The target is a colicin D immunity protein domain-containing protein from Intrasporangiaceae.

Target sequence: MQVYEEMVRDALSELADEDFQRQVWTSLTPSGQSSLEECWERLFDDSGLGAALDGPTEVFGEHPDQCLRELDAALRLVPATASADDVIASDEMGLVRGLAKSTLGHLPD

Starting binder sequence: SEDEELTPEDKAQLQAMKREMLAKLKAARKEAKKKPKTLESMKELPEKLEALRKEYAEAAEKYWEEYRRRRARAGGRPPRQ

A model of the two together, with the target as the first chain:
Amino acid sequence: MQVYEEMVRDALSELADEDFQRQVWTSLTPSGQSSLEECWERLFDDSGLGAALDGPTEVFGEHPDQCLRELDAALRLVPATASADDVIASDEMGLVRGLAKSTLGHLPD
Amino acid sequence: SEDEELTPEDKAQLQAMKREMLAKLKAARKEAKKKPKTLESMKELPEKLEALRKEYAEAAEKYWEEYRRRRARAGGRPPRQ
Repeated sequence: MQVYEEMVRDALSELADEDFQRQVWTSLTPSGQSSLEECWERLFDDSGLGAALDGPTEVFGEHPDQCLRELDAALRLVPATASADDVIASDEMGLVRGLAKSTLGHLPD
Repeated sequence: SEDEELTPEDKAQLQAMKREMLAKLKAARKEAKKKPKTLESMKELPEKLEALRKEYAEAAEKYWEEYRRRRARAGGRPPRQ
């Protein structure tokens, strides 16, 4: 099961970065090419991480893998129908940002 | 920021364009999951996603250029909301 680690790290960094989210997820300019859903898809699906975490072998180690599973669970709590501005302001997204930052710090260098 | 001074009609149009791009990305991923994974098919998805993002970027840039021209013809300060 191949995992694209740079994509994982980039997606985690985006999830942790409130300023980026306010500049890009809300943007209607040509550079506004992302959203919460896009970042979530890159983190678990496009990277192969979701499939790898469901497999029998650890991906980054027991603790980082559990942090990633907790992050996925937290993402499911973010209001799916809210505007980008409301998503970014939400308590649920605040939790996601904290978990993403913590998870990024636990990944092996 | 120019985003803050868009009319409701311009904002709605740009929002629709972004939603369309996001929907196309989601559809492309869904279609890719129907195919057997090969080295060739694994390279196709990233290229397709990039092409869709570029298509949006070009359409959005064209729309913003027209918006700026309309603003320049009006010859004035941005309207208050």

All structures and binding changes described here are predictions from a computer model, not measurements.

Is predicted binding to the target diminished in the binder's D3E/L22F mutant?

No, it is enhanced. In the binder's opening loop, D3 has no stable partner, whereas the longer E3 lies along target S27, L28 and T29, hydrogen bonding to S27 and the L28 backbone. On the first helix, F22 keeps leucine's contacts with target S35 and E38 and spreads its ring over Q33 and S34. Either mutation could account for the gain, and both enter the parent sequence, the best design so far.

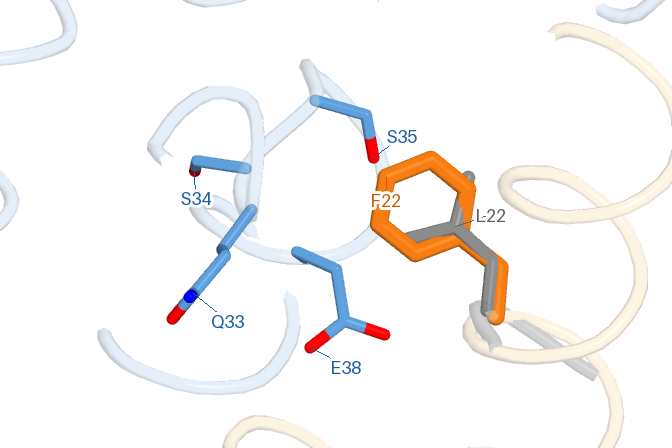
L22F beside target Q33, S34, S35 and E38, with the old side chain gray, the new one orange and target residues blue. These views use one predicted model apiece and draw its polar contacts as dashes; only those that persist from model to model count as bonds in the text.

Does L14M/F22Q/A60I weaken or strengthen the binder's association with the target?

It weakens it greatly in the model, so the parent sequence stays. Binder M14 and I60 still rest against target L28 and P30, respectively. Q22, however, exchanges the ring's broad contact for a hydrogen bond to target S35. That may be a poor trade, although its effect cannot be separated from the other two mutations.

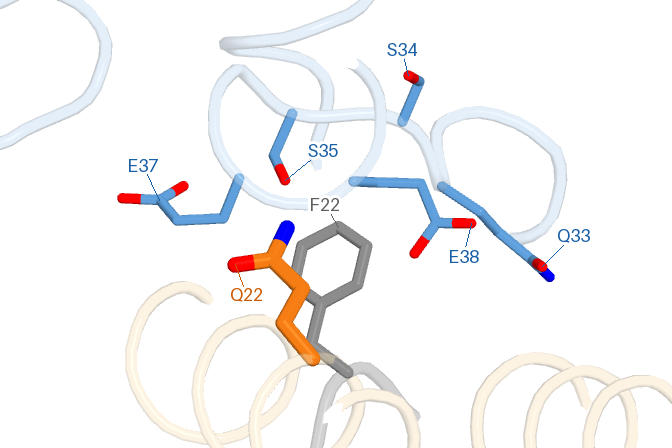
F22Q with target Q33, S34, S35, E37 and E38.

How is E5L/P46Y/A57V expected to bind relative to the parent sequence?

Comparably, and it is not kept. On the binder's second helix, Y46 reaches target Y4 and M7 where proline has no lasting contact, and V57 settles against target P30, which alanine only grazes. Binder position 5 stays out of the interface. The added contacts bring no clear benefit here.

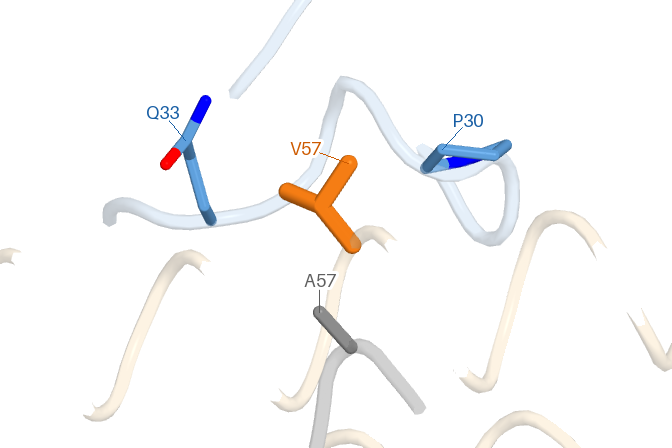
A57V near target P30 and Q33.

Does Q15L/L25G/E61D reduce binding to the target?

Yes, predicted binding drops sharply, and the mutant cannot be placed reliably on the target. In the parent sequence, Q15, L25 and E61 lie against target L28, E38 and P30, respectively. Glycine removes the side chain at 25 and tends to destabilize helices, which is one plausible cause.

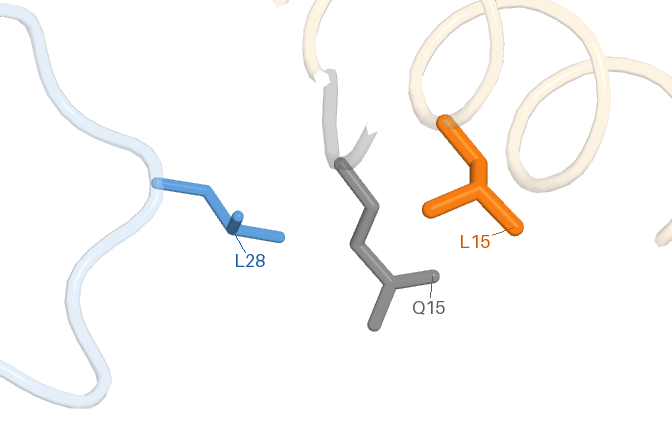
Q15L beside target L28, with the mutant laid onto the parent's pose.

What happens to affinity when K18M, F22H and E61L are introduced into the binder?

Computed affinity falls steeply, and no convincing complex emerges. The parent's K18 hydrogen bonds to the backbone of target V24, W25 and S27, a job methionine cannot do without lysine's amino group. The mutant also puts a smaller, more polar ring at 22 and alters a contact with target P30, so the damage may be shared.

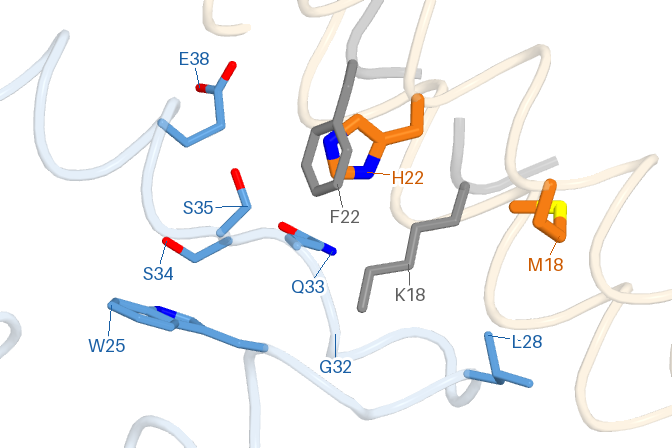
F22H and K18M laid onto the parent's pose, near target W25, L28, G32 to S35 and E38.

Is F22S/A57W a gain, a loss or a wash?

A predicted loss. The small S22 holds none of phenylalanine's contacts with target Q33, S34, S35 and E38. Binder W57 meets target P30 more fully than alanine does, but this apparently fails to compensate.

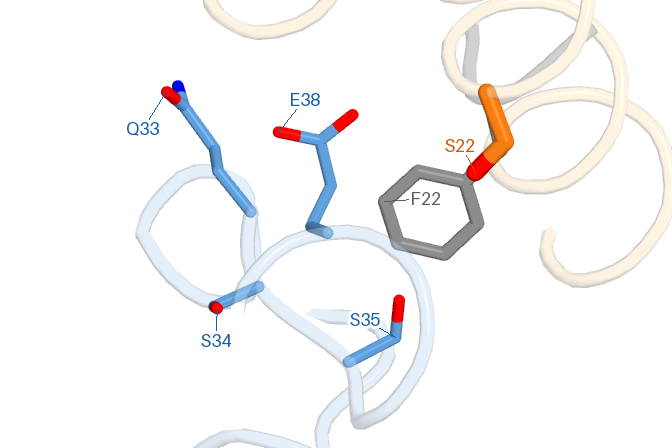
F22S with target Q33, S34, S35 and E38.

Is binding diminished in the R53Q/A57S mutant?

Yes, the model finds it diminished. Binder R53 lies against target Q33, which the shorter Q53 only brushes, while S57 makes closer contact with target P30. Removing arginine also takes a positive charge away from target R42, yet any relief from repulsion seems to be outweighed, perhaps by the lost packing.

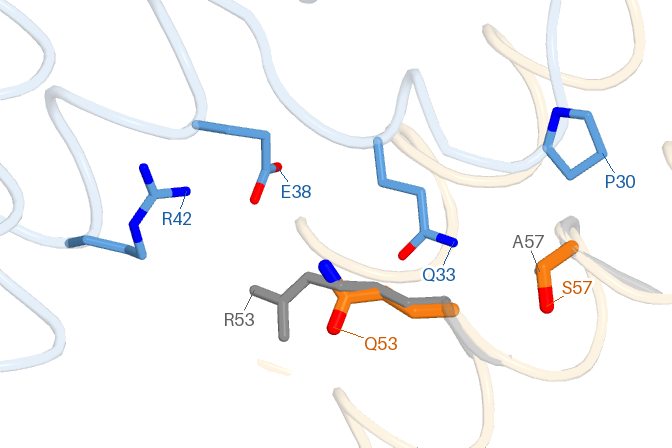
R53Q and A57S among target P30, Q33, E38 and R42.

Does F22M/L25G weaken or strengthen the association?

It is predicted to weaken it severely, leaving the bound arrangement uncertain. Both original side chains lean on target E38 from successive turns of the binder's first helix. Replacing a rigid ring with a flexible chain while deleting its neighbor's side chain probably undermines that whole patch.

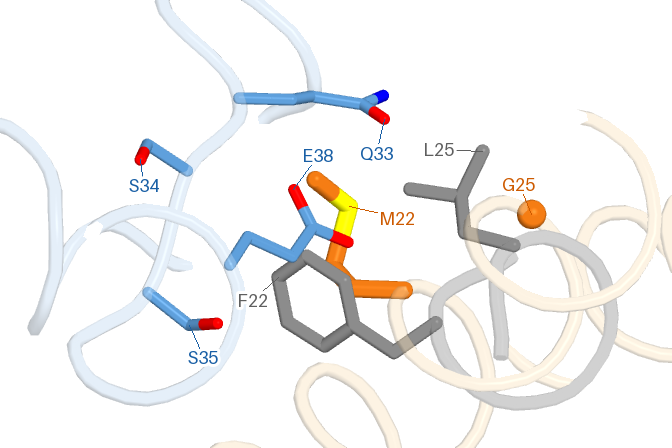
F22M and L25G with target Q33, S34, S35 and E38.

What is the expected outcome of E3V/W64N relative to the parent sequence?

Binding is likely much impaired, and the model finds no dependable placement. Binder E3 and W64 both contact target L28 and T29 and hydrogen bond to the L28 backbone. Valine's side chain cannot hydrogen bond, and asparagine lacks tryptophan's reach and surface, so the pair may release this target loop.

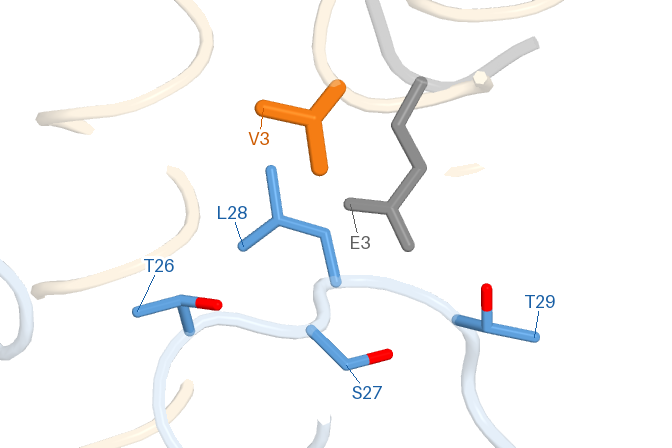
E3V beside target T26, S27, L28 and T29.

Does L25I/R29M/E61S reduce binding?

Yes, by a wide margin in the prediction. Binder R29 forms salt bridges with target E38 and D46, whereas neutral M29 merely skims D46. I25 and S61 retain only faint contact with target E38 and P30, respectively. Losing a positive charge opposite this acidic surface is a reasonable suspect, though all three sites loosen together.

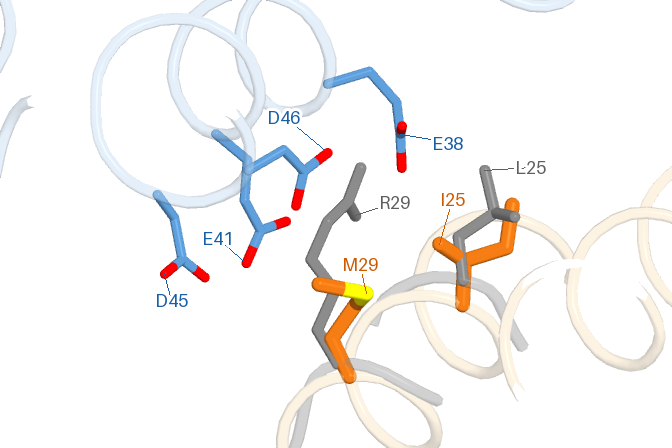
R29M and L25I with target E38, E41, D45 and D46.

What happens to affinity when the binder carries L25F and L45E?

Predicted affinity plunges, with no trustworthy pose to inspect. Phenylalanine may be too bulky for the place where L25 meets target E38. The parent's L45 sits at the edge of target D46, so glutamate there could also bring two negative charges together.

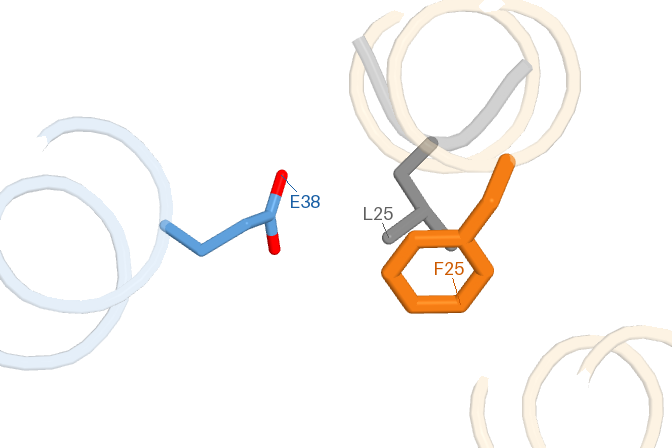
L25F beside target E38, with the mutant laid onto the parent's pose.

And L25R/R29Y/M42Y: gain, loss or wash?

A large computed loss. Binder Y29 rests on target D46 but cannot replace arginine's salt bridges. R25 gives up leucine's contact with target E38 and only grazes R42, while Y42 meets target Y4 as methionine does. Binder Y56 also loses its hydrogen bond to the target T29 backbone. A positive charge at 25 appears to be no substitute for one at 29 in this combination.

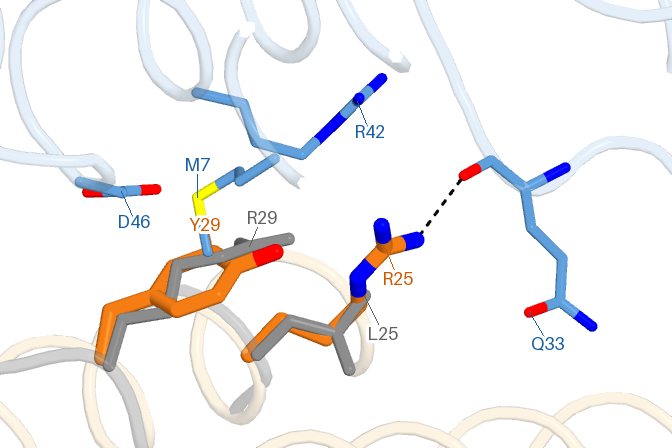
R29Y and L25R near target M7, Q33, R42 and D46, with the parent laid onto the mutant's pose.

Is binding diminished in the M42K/Y56N mutant?

Yes, it is expected to be. Binder Y56 covers target P30 and Q33 and hydrogen bonds to the T29 backbone, while the shorter N56 scarcely reaches Q33. K42 likewise keeps little of methionine's contact with target Y4. Binder M21 and R53 lose their packing against target Q33 too, suggesting that the disturbance spreads to neighbors.

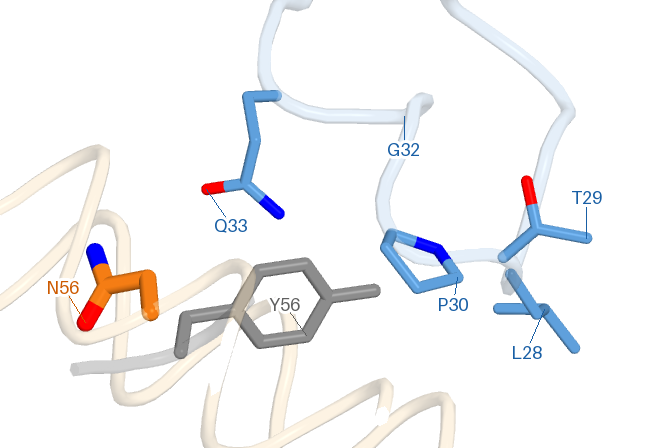
Y56N with target L28, T29, P30, G32 and Q33.

Does E3A/Q15M/L49H weaken or strengthen the association?

It weakens the modelled association. Binder A3 loses glutamate's hydrogen bonds and packing along target S27 to T29. M15 preserves the contact with target L28, H49 drops a marginal one with D46, and binder L25 slips off target E38. The result fits a useful role for E3 without isolating it.

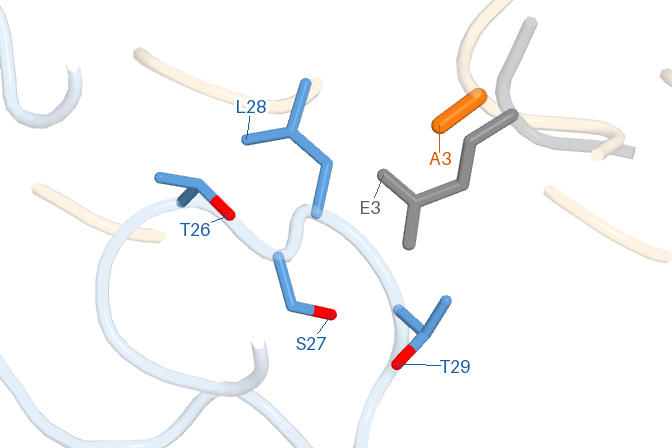
E3A beside target T26, S27, L28 and T29.

How should R29Y/E61I/W64V compare with the parent sequence?

Its binding is predicted to be far poorer, and its position on the target is unresolved. Tyrosine removes the charge that pairs with target E38 and D46, valine cannot supply tryptophan's hydrogen bond to the target L28 backbone, and I61 changes a contact with target P30. Disturbing the acidic patch and the loop together is probably too much.

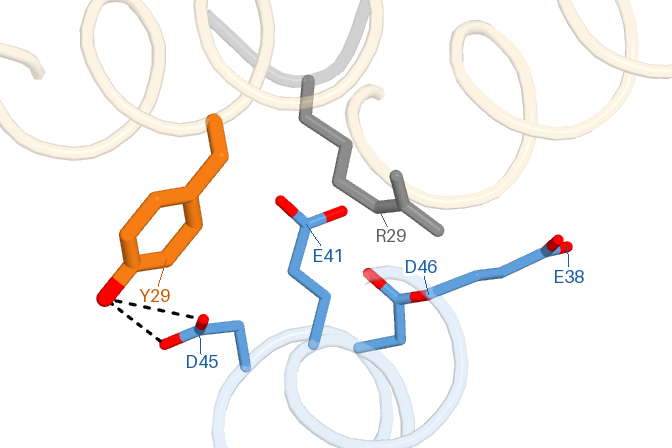
R29Y with target E38, E41, D45 and D46.

Does S41I/P46Y/L49K reduce binding?

No, it increases predicted binding, and this mutant becomes the parent sequence. Where L49 hardly reaches target D46, K49 forms salt bridges with both E38 and D46, despite the nearby target R42. Binder R29 shifts its salt bridge from target E38 to E41, and binder K37 pairs with target D45. Y46 gains contact with target M7, while position 41 of the binder still has no steady partner. Since P46Y also appears in an earlier mutant with no net gain, better charge pairing is a plausible explanation, but K49 is never tested alone.

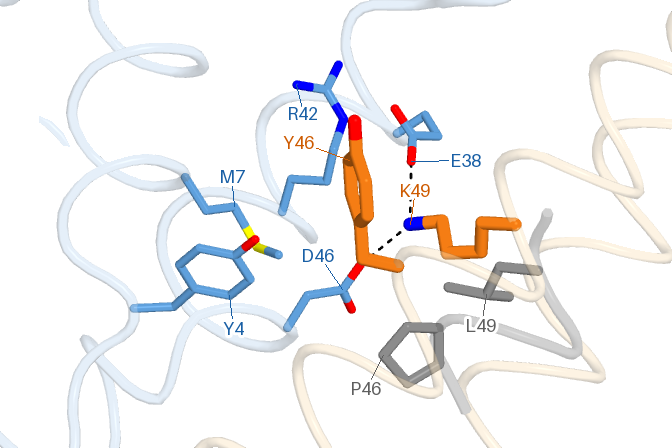
L49K and P46Y among target Y4, M7, E38, R42 and D46.

What happens to affinity when L6T and L45Y are added to this parent sequence?

Expected affinity falls a long way. Binder Y45 hydrogen bonds to target E41 in place of leucine's packing against D46, and T6 loses a light touch on target L28. Binder E3 also loses its hydrogen bonds to target S27 and L28. Either mutation might shift the fit enough to disturb that loop.

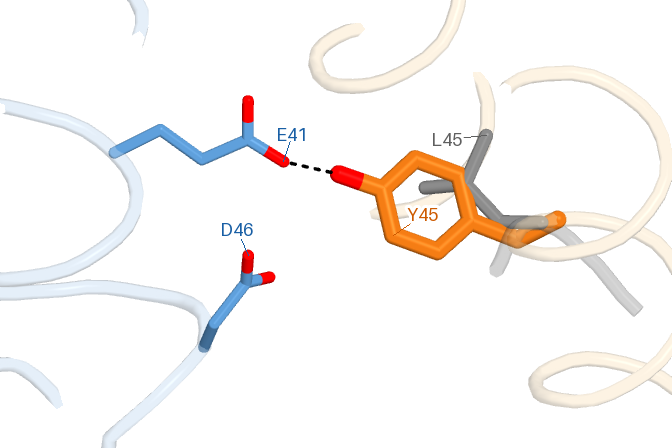
L45Y near target E41 and D46, with the parent laid onto the mutant's pose.

Does Y46H/A60Q come out as a gain, a loss or a wash?

A wash in the model, so the parent sequence stands. Binder H46 keeps the contact with target M7 and adds Y4. Q60 stays against target P30, as alanine does, and also reaches T29, hydrogen bonding to its backbone. The contacts do not explain why these additions bring no gain.

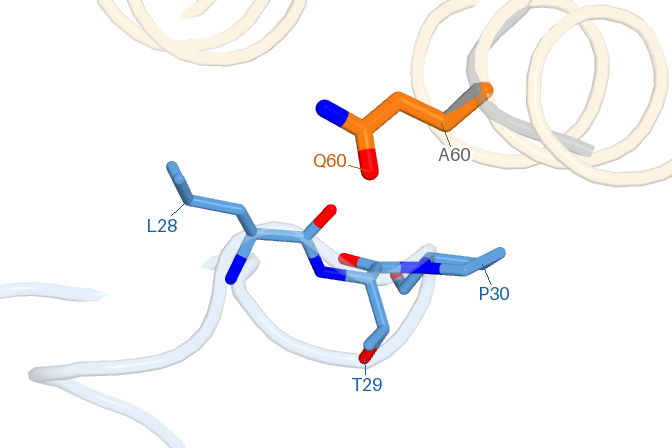
A60Q beside target L28, T29 and P30.

The best design overall carries D3E, L22F, S41I, P46Y and L49K. It has a confidently modelled interface and is predicted to bind better than the starting binder.

Final binder sequence: SEEEELTPEDKAQLQAMKREMFAKLKAARKEAKKKPKTLEIMKELYEKKEALRKEYAEAAEKYWEEYRRRRARAGGRPPRQ

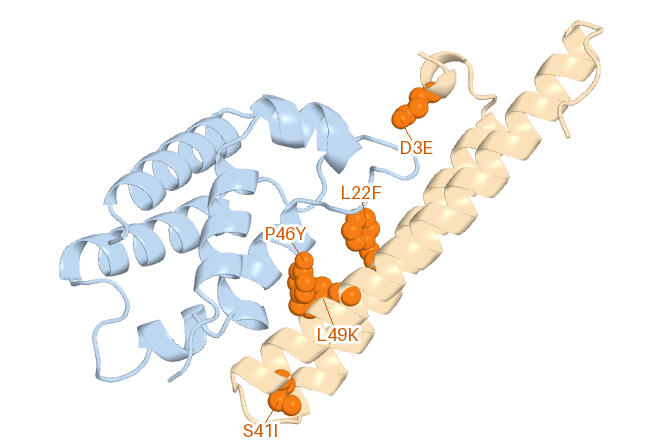
The whole final complex, with the target pale blue, the binder pale orange and side chains that differ from the start as orange spheres.

So what does this target want from a binder?

Along target W25 to S35, the predictions favor side chains that reach the backbone with hydrogen bonds, as binder E3, K18, Y56 and W64 do. They also favor broad packing around target Q33, from a phenylalanine ring at binder position 22 and a long arginine at 53. Opposite the acidic target residues E38, E41, D45 and D46, they favor positive charges, supplied by binder R29, K33, K37 and K49, with leucines at 25 and 45. Binder M42 and Y46 extend the contact to target Y4 and M7, and positions 46, 57 and 60 tolerate some variation.

The predictions disfavor mutants that shrink the binder's aromatic residues at 22, 56 or 64, shorten E3, neutralize K18, R29 or R53, or replace L25 or L45. Because the mutations always come in groups, these preferences for individual positions remain inferences.